Researcher: The target is a YCII-related protein, with this sequence: MPKFMVFIPGNADSEAGIMPPTDLFEVMSAYNEQLAKAGVLLAAEGLTPTSAGAKVRFDDAERRTVVDGPFTEAKEIVAGYWLLQASSLEEALEWVKRAPFAGGLTLEVRPIASMDDLGPEFTPELREAEQQLRQQLGE

The starting minibinder is: GFPYVNYEELSEEERPVYLEMMKEMAEKAALRREEMEENGGDDEDEERFRRIFMRDFEEMMEEFEEWRRRQ

Backbone model:
């Protein structure tokens, strides 16, 4: 079944470590349970502020640089995500539209590439190896 | 259409009702899933389950919205 990443954006409050109010937690927890009971929700997680994170920059063949947060020059910050499964993007969008978020929020919904989307450079041997790895990691 | 909910627009009186209706929906869905699994539960059954779930959820939210209008 197709899978979809849903990116929930951060803002100045989330970057400052200001938690959502209790009423948002309660309402969103109830909605996540509906997605789970429907068989749509595979994962849902919040992320820490970027000040708690880092980037690894691959400068060249011999150099990797760790760049600590906060990521003050980033135009878009991810504060959380859903991983969904549904028959189509259209269906996934209907589930996302029904979430009880406040106005002014924009969530990005993007199909996760299947092995069939990877083109001919992803050989049959590579496909078999990837399938075995996925079984080992997530079943 | 579907009666969308914005959490900031739920009053202190409305929020518990919303949460209780969500709990009832989850219980109903569990019973429907048990029935589907007793009858095989293939991919076509899973898709039908999601369609029925969406319709049940929409119906529940319409009932919630009607309740809100009467308050």
């Amino acid at each position: 079944m197709p899978k979809f990443m849903v990116f929930i954006p951060g803002n100045a409050d989330s970057e400052a470590g200001i938690m959502p109010p209790t009423d948002l937690f309660e309402v969103m927890s109830a909605y996540n349970e509906q997605l789970a009971k429907a068989g749509v929700l595979l994962a849902a997680e919040g992320l820490t502020p970027t000040s708690a994170g880092a980037k690894v920059r691959f400068d060249d063949a011999e150099r990797r640089t760790v760049v600590d947060g906060p990521f003050t020059e980033a135009k878009e910050i991810v504060a959380g995500y859903w991983l969904l499964q549904a028959s189509s993007l259209e269906e996934a969008l209907e589930w996302v539209k029904r979430a009880p978020f406040a106005g002014g929020l924009t969530l990005e919904v993007r199909p996760i590439a299947s092995m069939d989307d990877l083109g001919p450079e992803f050989t049959p041997e590579l496909r078999e190896a990837e399938q075995q790895l996925r079984q080992q990691l997530g079943e | 259409g579907f009666p969308y909910v914005n959490y900031e627009e739920l009053s202190e009186e409305e929020r518990p009702v919303y949460l209780e209706m969500m709990k009832e929906m989850a219980e109903k869905a569990a019973l429907r899933r048990e029935e589907m699994e007793e009858n095989g539960g293939d991919d076509e059954d899973e898709e039908r389950f999601r369609r029925i779930f969406m319709r049940d959820f929409e119906e529940m939210m319409e009932e919630f919205e009607e309740w809100r209008r009467r308050q």

Modeller: All structures and binding effects here come from computation, with nothing measured at the bench.

Researcher: The first variant has aspartate in place of Phe2, in the binder's opening loop, and alanine in place of Arg15, in helix 1. What is the expected outcome?

Modeller: Phe2 rests on the target's Arg98, while Arg15 touches its Val27 and forms a salt bridge with its Asp23. Binding is likely impaired relative to the starting design, which remains our reference, the best design so far. No reliable pose emerges. Losing either the ring contact or the charge pair could be responsible.

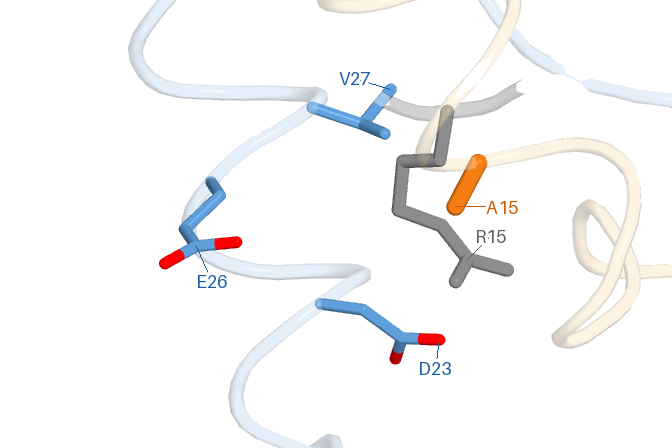
Alanine in place of Arg15, with the old side chain gray, the new one orange, and target residues Asp23, Glu26 and Val27 blue. The close-ups each come from a single predicted structure, whose polar contacts are dashed; the text counts only contacts that most of the models share.

Researcher: Which way does binding move with isoleucine in place of Tyr18, in helix 1?

Modeller: Tyr18 lies against the target's Val27. Predicted binding drops sharply, and the binder cannot be placed with confidence. Isoleucine is hydrophobic, but its shorter, branched side chain may not fill the ring's space.

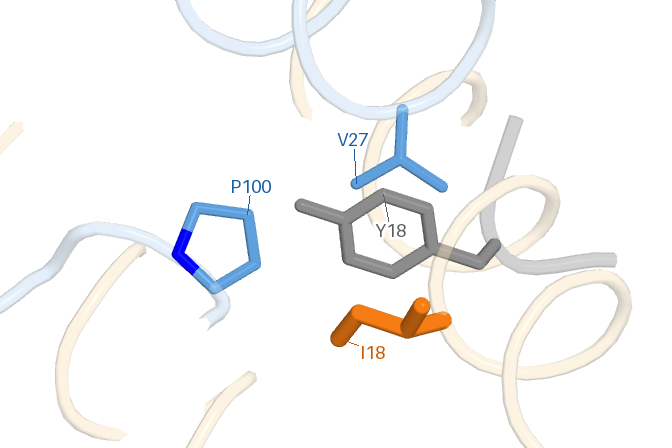
Isoleucine in place of Tyr18, near target Val27 and Pro100.

Researcher: Is asparagine in place of Met22 worth synthesizing for tighter binding?

Modeller: This helix 1 methionine nestles against the target's Ala30, Tyr31 and Gln34, with a backbone hydrogen bond to Gln34. No, it is predicted to bind worse. The new contacts are uncertain, but a short polar amide seems a poor match for that largely nonpolar patch.

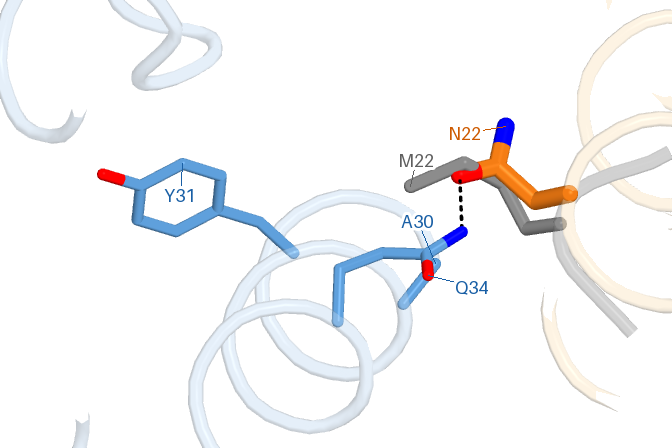
Asparagine in place of Met22, beside target Ala30, Tyr31 and Gln34.

Researcher: What do you expect from arginine in place of Tyr7 and lysine in place of Glu8, both in the loop?

Modeller: Tyr7 touches the target's Asp23, Leu24, Val27 and Ala102, and hydrogen-bonds to its Pro100, backbone to backbone. Glu8 also meets Ala102. Expected binding is greatly impaired, with no dependable pose. Removing the ring may cost packing, though the added positive charge could also matter.

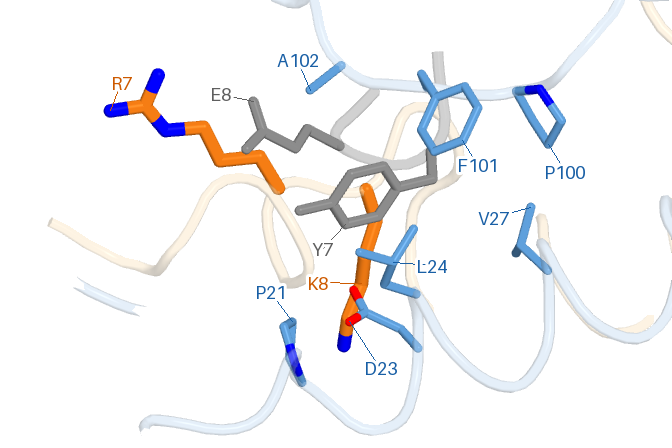
Arginine in place of Tyr7 and lysine in place of Glu8, overlaid on the reference pose near target Leu24, Pro100 and Ala102.

Researcher: What direction does binding take with aspartate in place of Tyr7 and glutamine in place of Phe49?

Modeller: Tyr7 makes those same contacts, and Phe49, in helix 2, covers the target's Ala38. The prediction is steeply downward, and the arrangement is unresolved. Both mutations trade rings for polar groups, so either could undo hydrophobic packing.

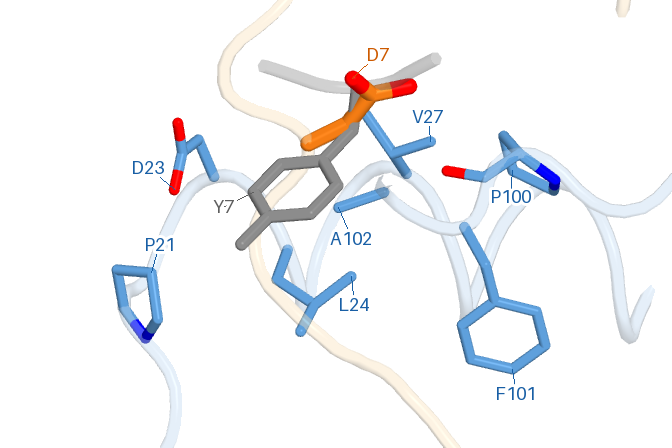
Aspartate in place of Tyr7, overlaid on the reference pose near target Asp23, Leu24 and Val27.

Researcher: Would glutamine in place of Leu19 be worth making?

Modeller: Leu19, in helix 1, leans on the target's Glu26. No, computed binding is far worse, without a trustworthy pose. That modest contact does not readily explain so large a loss.

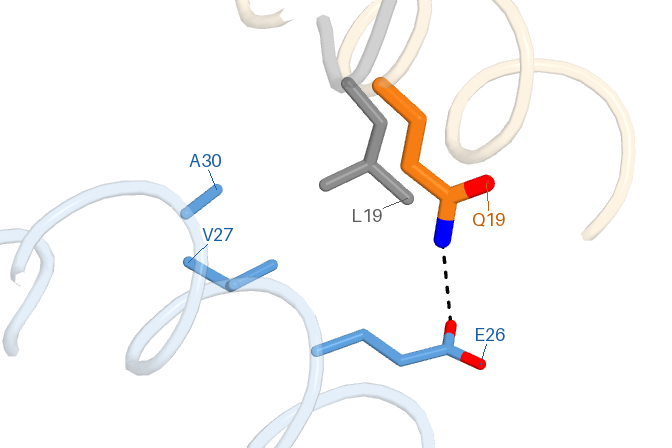
Glutamine in place of Leu19, near target Glu26, Val27 and Ala30.

Researcher: How does aspartate in place of Met22, with methionine in place of Phe57, compare with the reference?

Modeller: Both original residues touch the target's Tyr31, and Phe57, in helix 2, also meets its Arg98. Binding is predicted to be severely impaired. No clear placement emerges, but burying a charge at position 22 and removing the ring at 57 are both plausible costs.

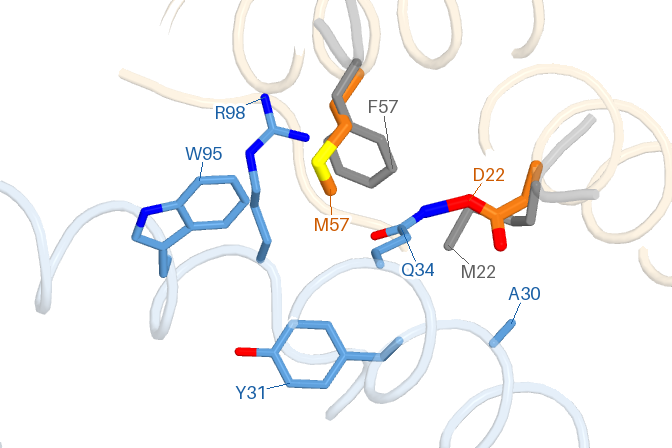
Aspartate in place of Met22 and methionine in place of Phe57, around target Tyr31, Gln34 and Arg98.

Researcher: Does binding shift with aspartate in place of the binder's Ala30?

Modeller: That helix 1 alanine has no lasting contact with the target. Predicted binding rises greatly, and this variant becomes the reference. Asp30 lies against the target's Lys37 and forms a salt bridge with it. The gain probably comes from giving that lysine an opposite charge without sacrificing an existing contact.

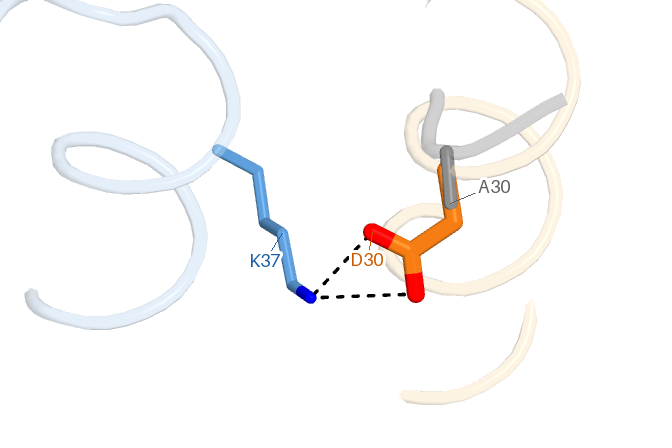
Aspartate in place of the binder's Ala30, beside target Lys37.

Researcher: With Asp30 carried forward, is phenylalanine in place of Leu10 plus glutamine in place of Glu47 worth synthesizing?

Modeller: Leu10, in the loop, only grazes the target's Val27, as Glu47 in helix 2 does its Ser87. No, the pair is expected to bind worse. Phe10 settles against Val27, but Gln47 has no stable partner, and the binder's Arg50 loses the target's Val40. The added packing may not repay changes elsewhere.

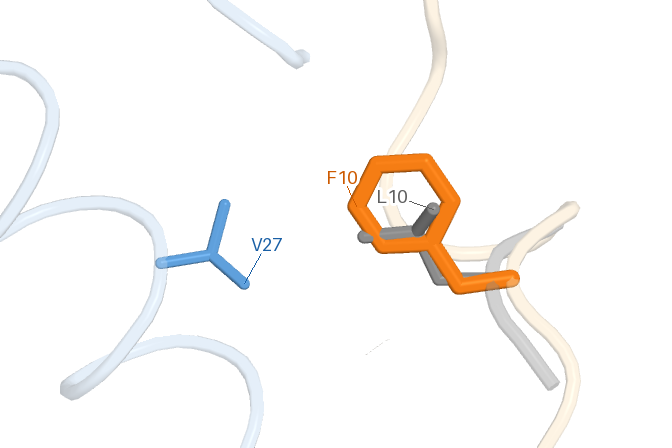
Phenylalanine in place of Leu10, near target Val27.

Researcher: What is the outlook for glutamine in place of Phe2 and leucine in place of Glu8?

Modeller: These loop residues touch the target's Arg98 and Ala102, respectively. Modelled binding is much impaired. Gln2 hydrogen-bonds to Arg98, and Leu8 still meets Ala102. The binder's Glu58 gains a salt bridge to Arg98, and its Arg33 a hydrogen bond to the target's Lys37 backbone, but Arg15 and Ala26 lose the target's Val27 and Glu33. The new polar links may be poor compensation for lost packing.

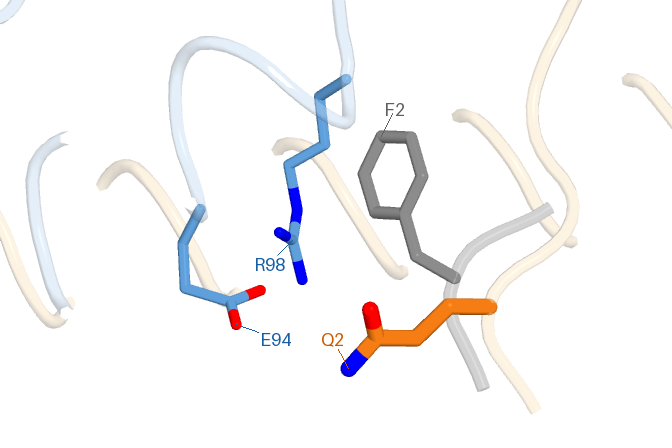
Glutamine in place of Phe2, near target Glu94 and Arg98.

Researcher: Which way does it go with phenylalanine in place of Tyr4 and tyrosine in place of Phe57?

Modeller: Tyr4, in the loop, lies along the target's Lys97 and Arg98, and Phe57 along its Tyr31 and Arg98. Predicted binding goes down. Phe4 keeps its partners, while Tyr57 exchanges Arg98 for the target's Gln34, and the binder's Glu58 pairs with Arg98. Either hydroxyl change could be the cause.

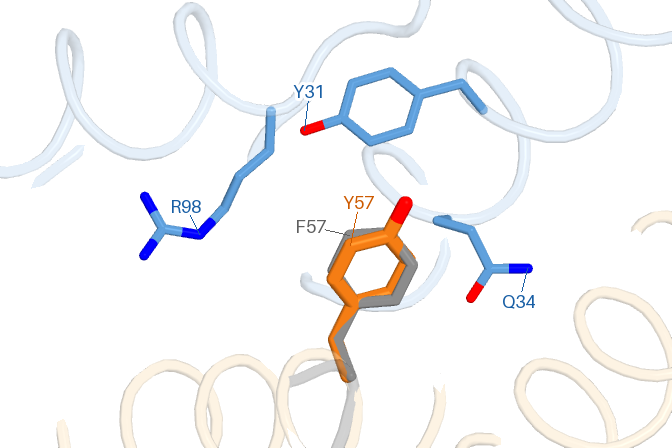
Tyrosine in place of Phe57, among target Tyr31, Gln34 and Arg98.

Researcher: Should I make the variant with phenylalanine in place of Tyr7 and tyrosine in place of Phe53?

Modeller: Tyr7 here touches the target's Leu24, Val27 and Ala102. Phe53, in helix 2, sits among its Gln34, Lys37, Ala38 and Trp95. No, expected binding is weaker. Tyr53 adds a hydrogen bond to Gln34, while Phe7 keeps the backbone bond to Pro100 but trades Ala102 for the target's Asp23. That shift might outweigh the new bond.

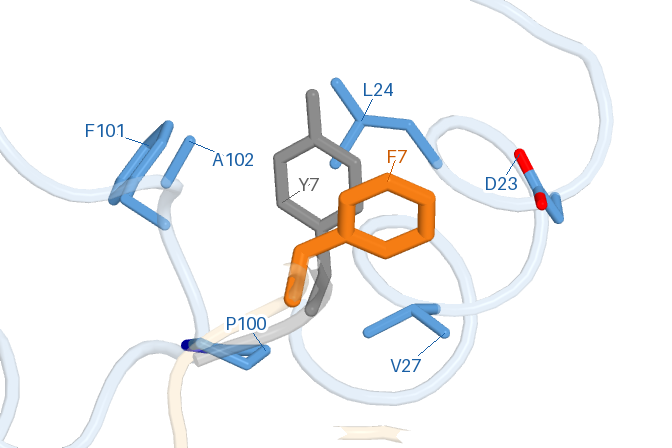
Phenylalanine in place of Tyr7, near target Asp23, Leu24, Val27 and Pro100.

Researcher: And how does tyrosine in place of Phe53 fare alongside leucine in place of Met54?

Modeller: Phe53 sits as before, and its neighbour Met54 touches the target's Glu94, Trp95 and Arg98. Binding is predicted to improve, so both mutations join the reference. Tyr53 again hydrogen-bonds to Gln34, and Leu54 keeps methionine's partners while adding a backbone hydrogen bond to Arg98. The binder's Phe57 and Met61 gain packing as its Phe2, Ala26 and Arg50 lose some. Helix 2 may seat better, though neither mutation can be credited alone.

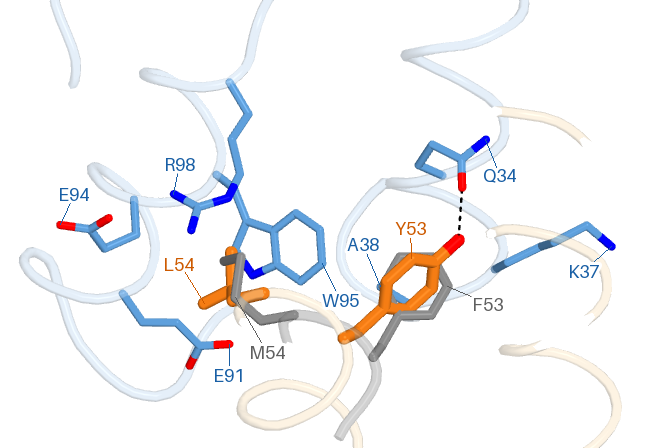
Tyrosine in place of Phe53 and leucine in place of Met54, against target Gln34, Trp95 and Arg98.

Researcher: Where does binding head with lysine in place of Arg50 and isoleucine in place of Leu54?

Modeller: Arg50, in helix 2, touches the target's Met1 and forms a salt bridge with its Glu91, while Leu54 holds the contacts just described. Computed binding falls a long way, leaving no credible pose. Although both swaps look conservative, lysine has less reach, and isoleucine branches nearer the backbone. Either might spoil the fit.

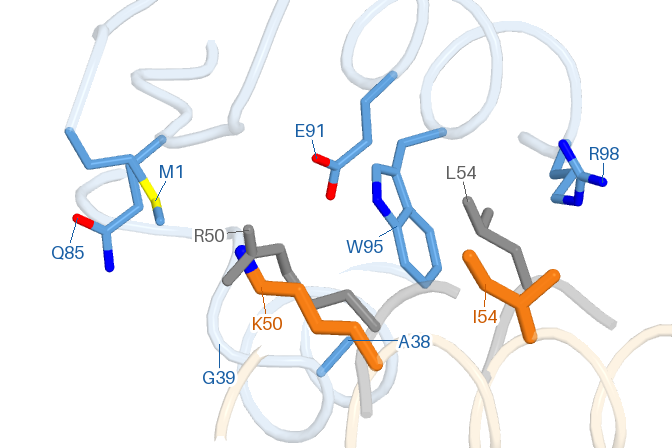
Lysine in place of Arg50 and isoleucine in place of Leu54, near target Met1, Glu91, Trp95 and Arg98.

Researcher: Is glutamate in place of Asn6, with tryptophan in place of Tyr7, worth synthesizing?

Modeller: In the reference, Asn6 touches the target's Ala102, and Tyr7 meets its Leu24 and the Pro100 backbone. Yes, predicted binding is better, and both are carried forward. Trp7 keeps the backbone bond and spans the target's Asp23, Leu24 and Val27. Glu6 touches its Phe101 and Ala102 and hydrogen-bonds to its Gly103 backbone. The binder's Tyr18 regains Val27, while Arg15 and Phe57 shed some packing. Broader coverage by the loop may explain the gain.

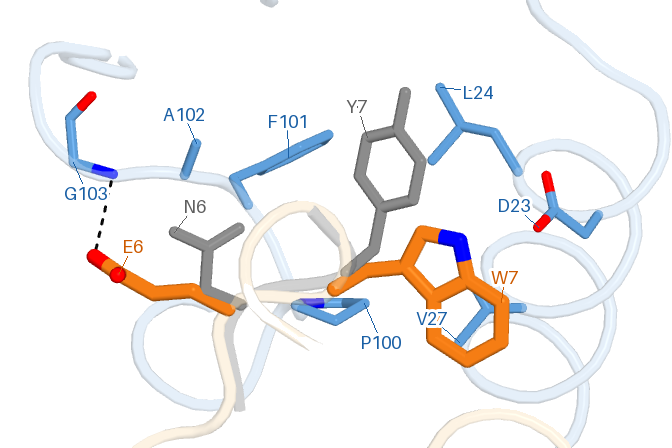
Glutamate in place of Asn6 and tryptophan in place of Tyr7, along target Leu24, Val27, Phe101 and Gly103.

Researcher: What should I expect from asparagine in place of Glu47 and tryptophan in place of Tyr53?

Modeller: Glu47 brushes the target's Ser87, and Tyr53 fills the site by its Gln34 and Trp95. Expected binding is impaired relative to the reference. Trp53 retains the packing and hydrogen bond, and Asn47 only skims the target's Met1 and Ser87. However, the binder's Tyr4, Glu6 and Leu19 all lose contacts, perhaps because the larger ring shifts the binder.

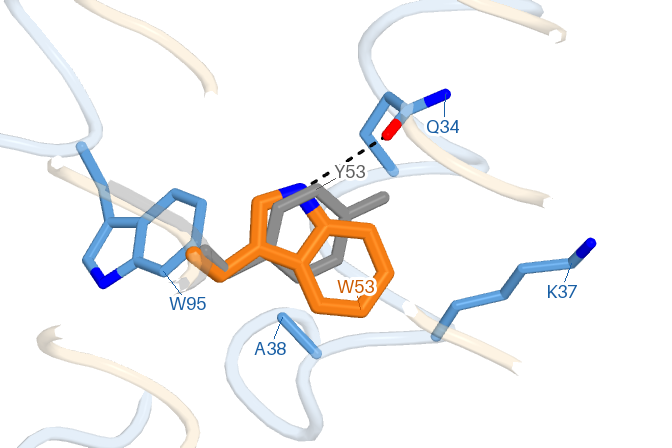
Tryptophan in place of Tyr53, among target Gln34, Lys37, Ala38 and Trp95.

Researcher: Does binding move with lysine in place of Glu6?

Modeller: Glu6 lies on the target's Phe101 and Ala102 and bonds to its Gly103 backbone. No clear change is predicted, so the reference keeps glutamate. Lys6 preserves the packing without the hydrogen bond, and the binder's Tyr4 loses the target's Arg98. Neither that bond nor the negative charge seems essential.

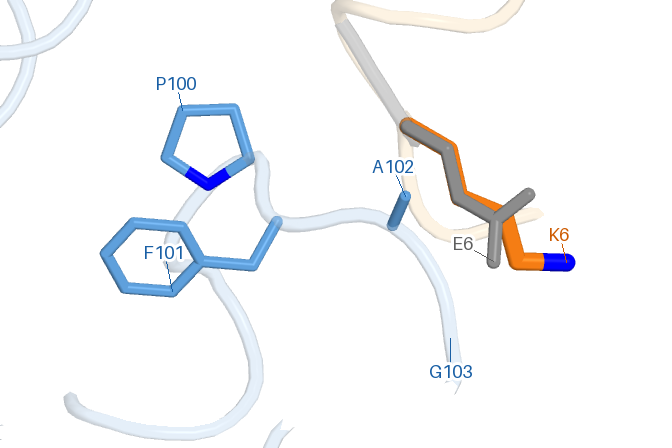
Lysine in place of Glu6, beside target Phe101, Ala102 and Gly103.

Researcher: Which design is best overall?

Modeller: The one carrying Glu6, Trp7, Asp30, Tyr53 and Leu54. It has a confidently modelled interface and is predicted to bind far better than the start: GFPYVEWEELSEEERPVYLEMMKEMAEKADLRREEMEENGGDDEDEERFRRIYLRDFEEMMEEFEEWRRRQ

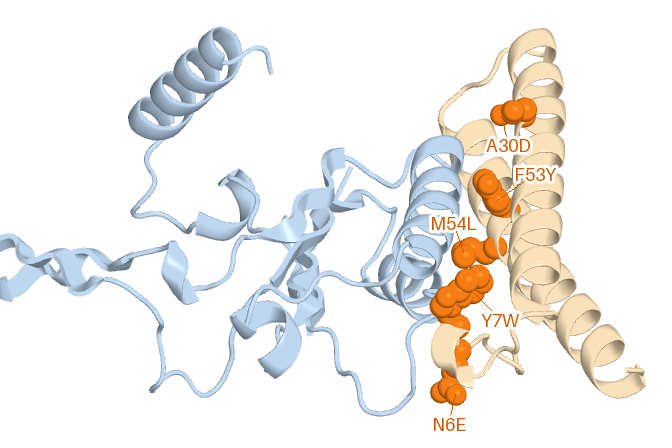
The final complex, with the target pale blue, the binder pale orange, and side chains that differ from the start as orange spheres.

Researcher: What does this target want from a binder?

Modeller: The predictions favor hydrophobic packing bordered by well-placed charges. In helix 1, the clearest gain is aspartate at 30, facing the target's Lys37. Keep Tyr18, Leu19 and Met22 against the target helix that carries Val27 and Tyr31.

In helix 2, they favor tyrosine at 53 together with leucine at 54, covering the target's Trp95 and reaching its Gln34 and Arg98. Phe49, Phe57 and Arg50, which pairs with the target's Glu91, look worth keeping, though that evidence comes from paired mutations. In the loop, they favor a large aromatic at 7, over the target's Leu24 and Val27, while position 6 accepts a long side chain of either charge.

Avoid polar replacements at the hydrophobic contacts, and do not assume that a similar side chain, a bigger ring or an extra hydrogen bond will improve predicted binding.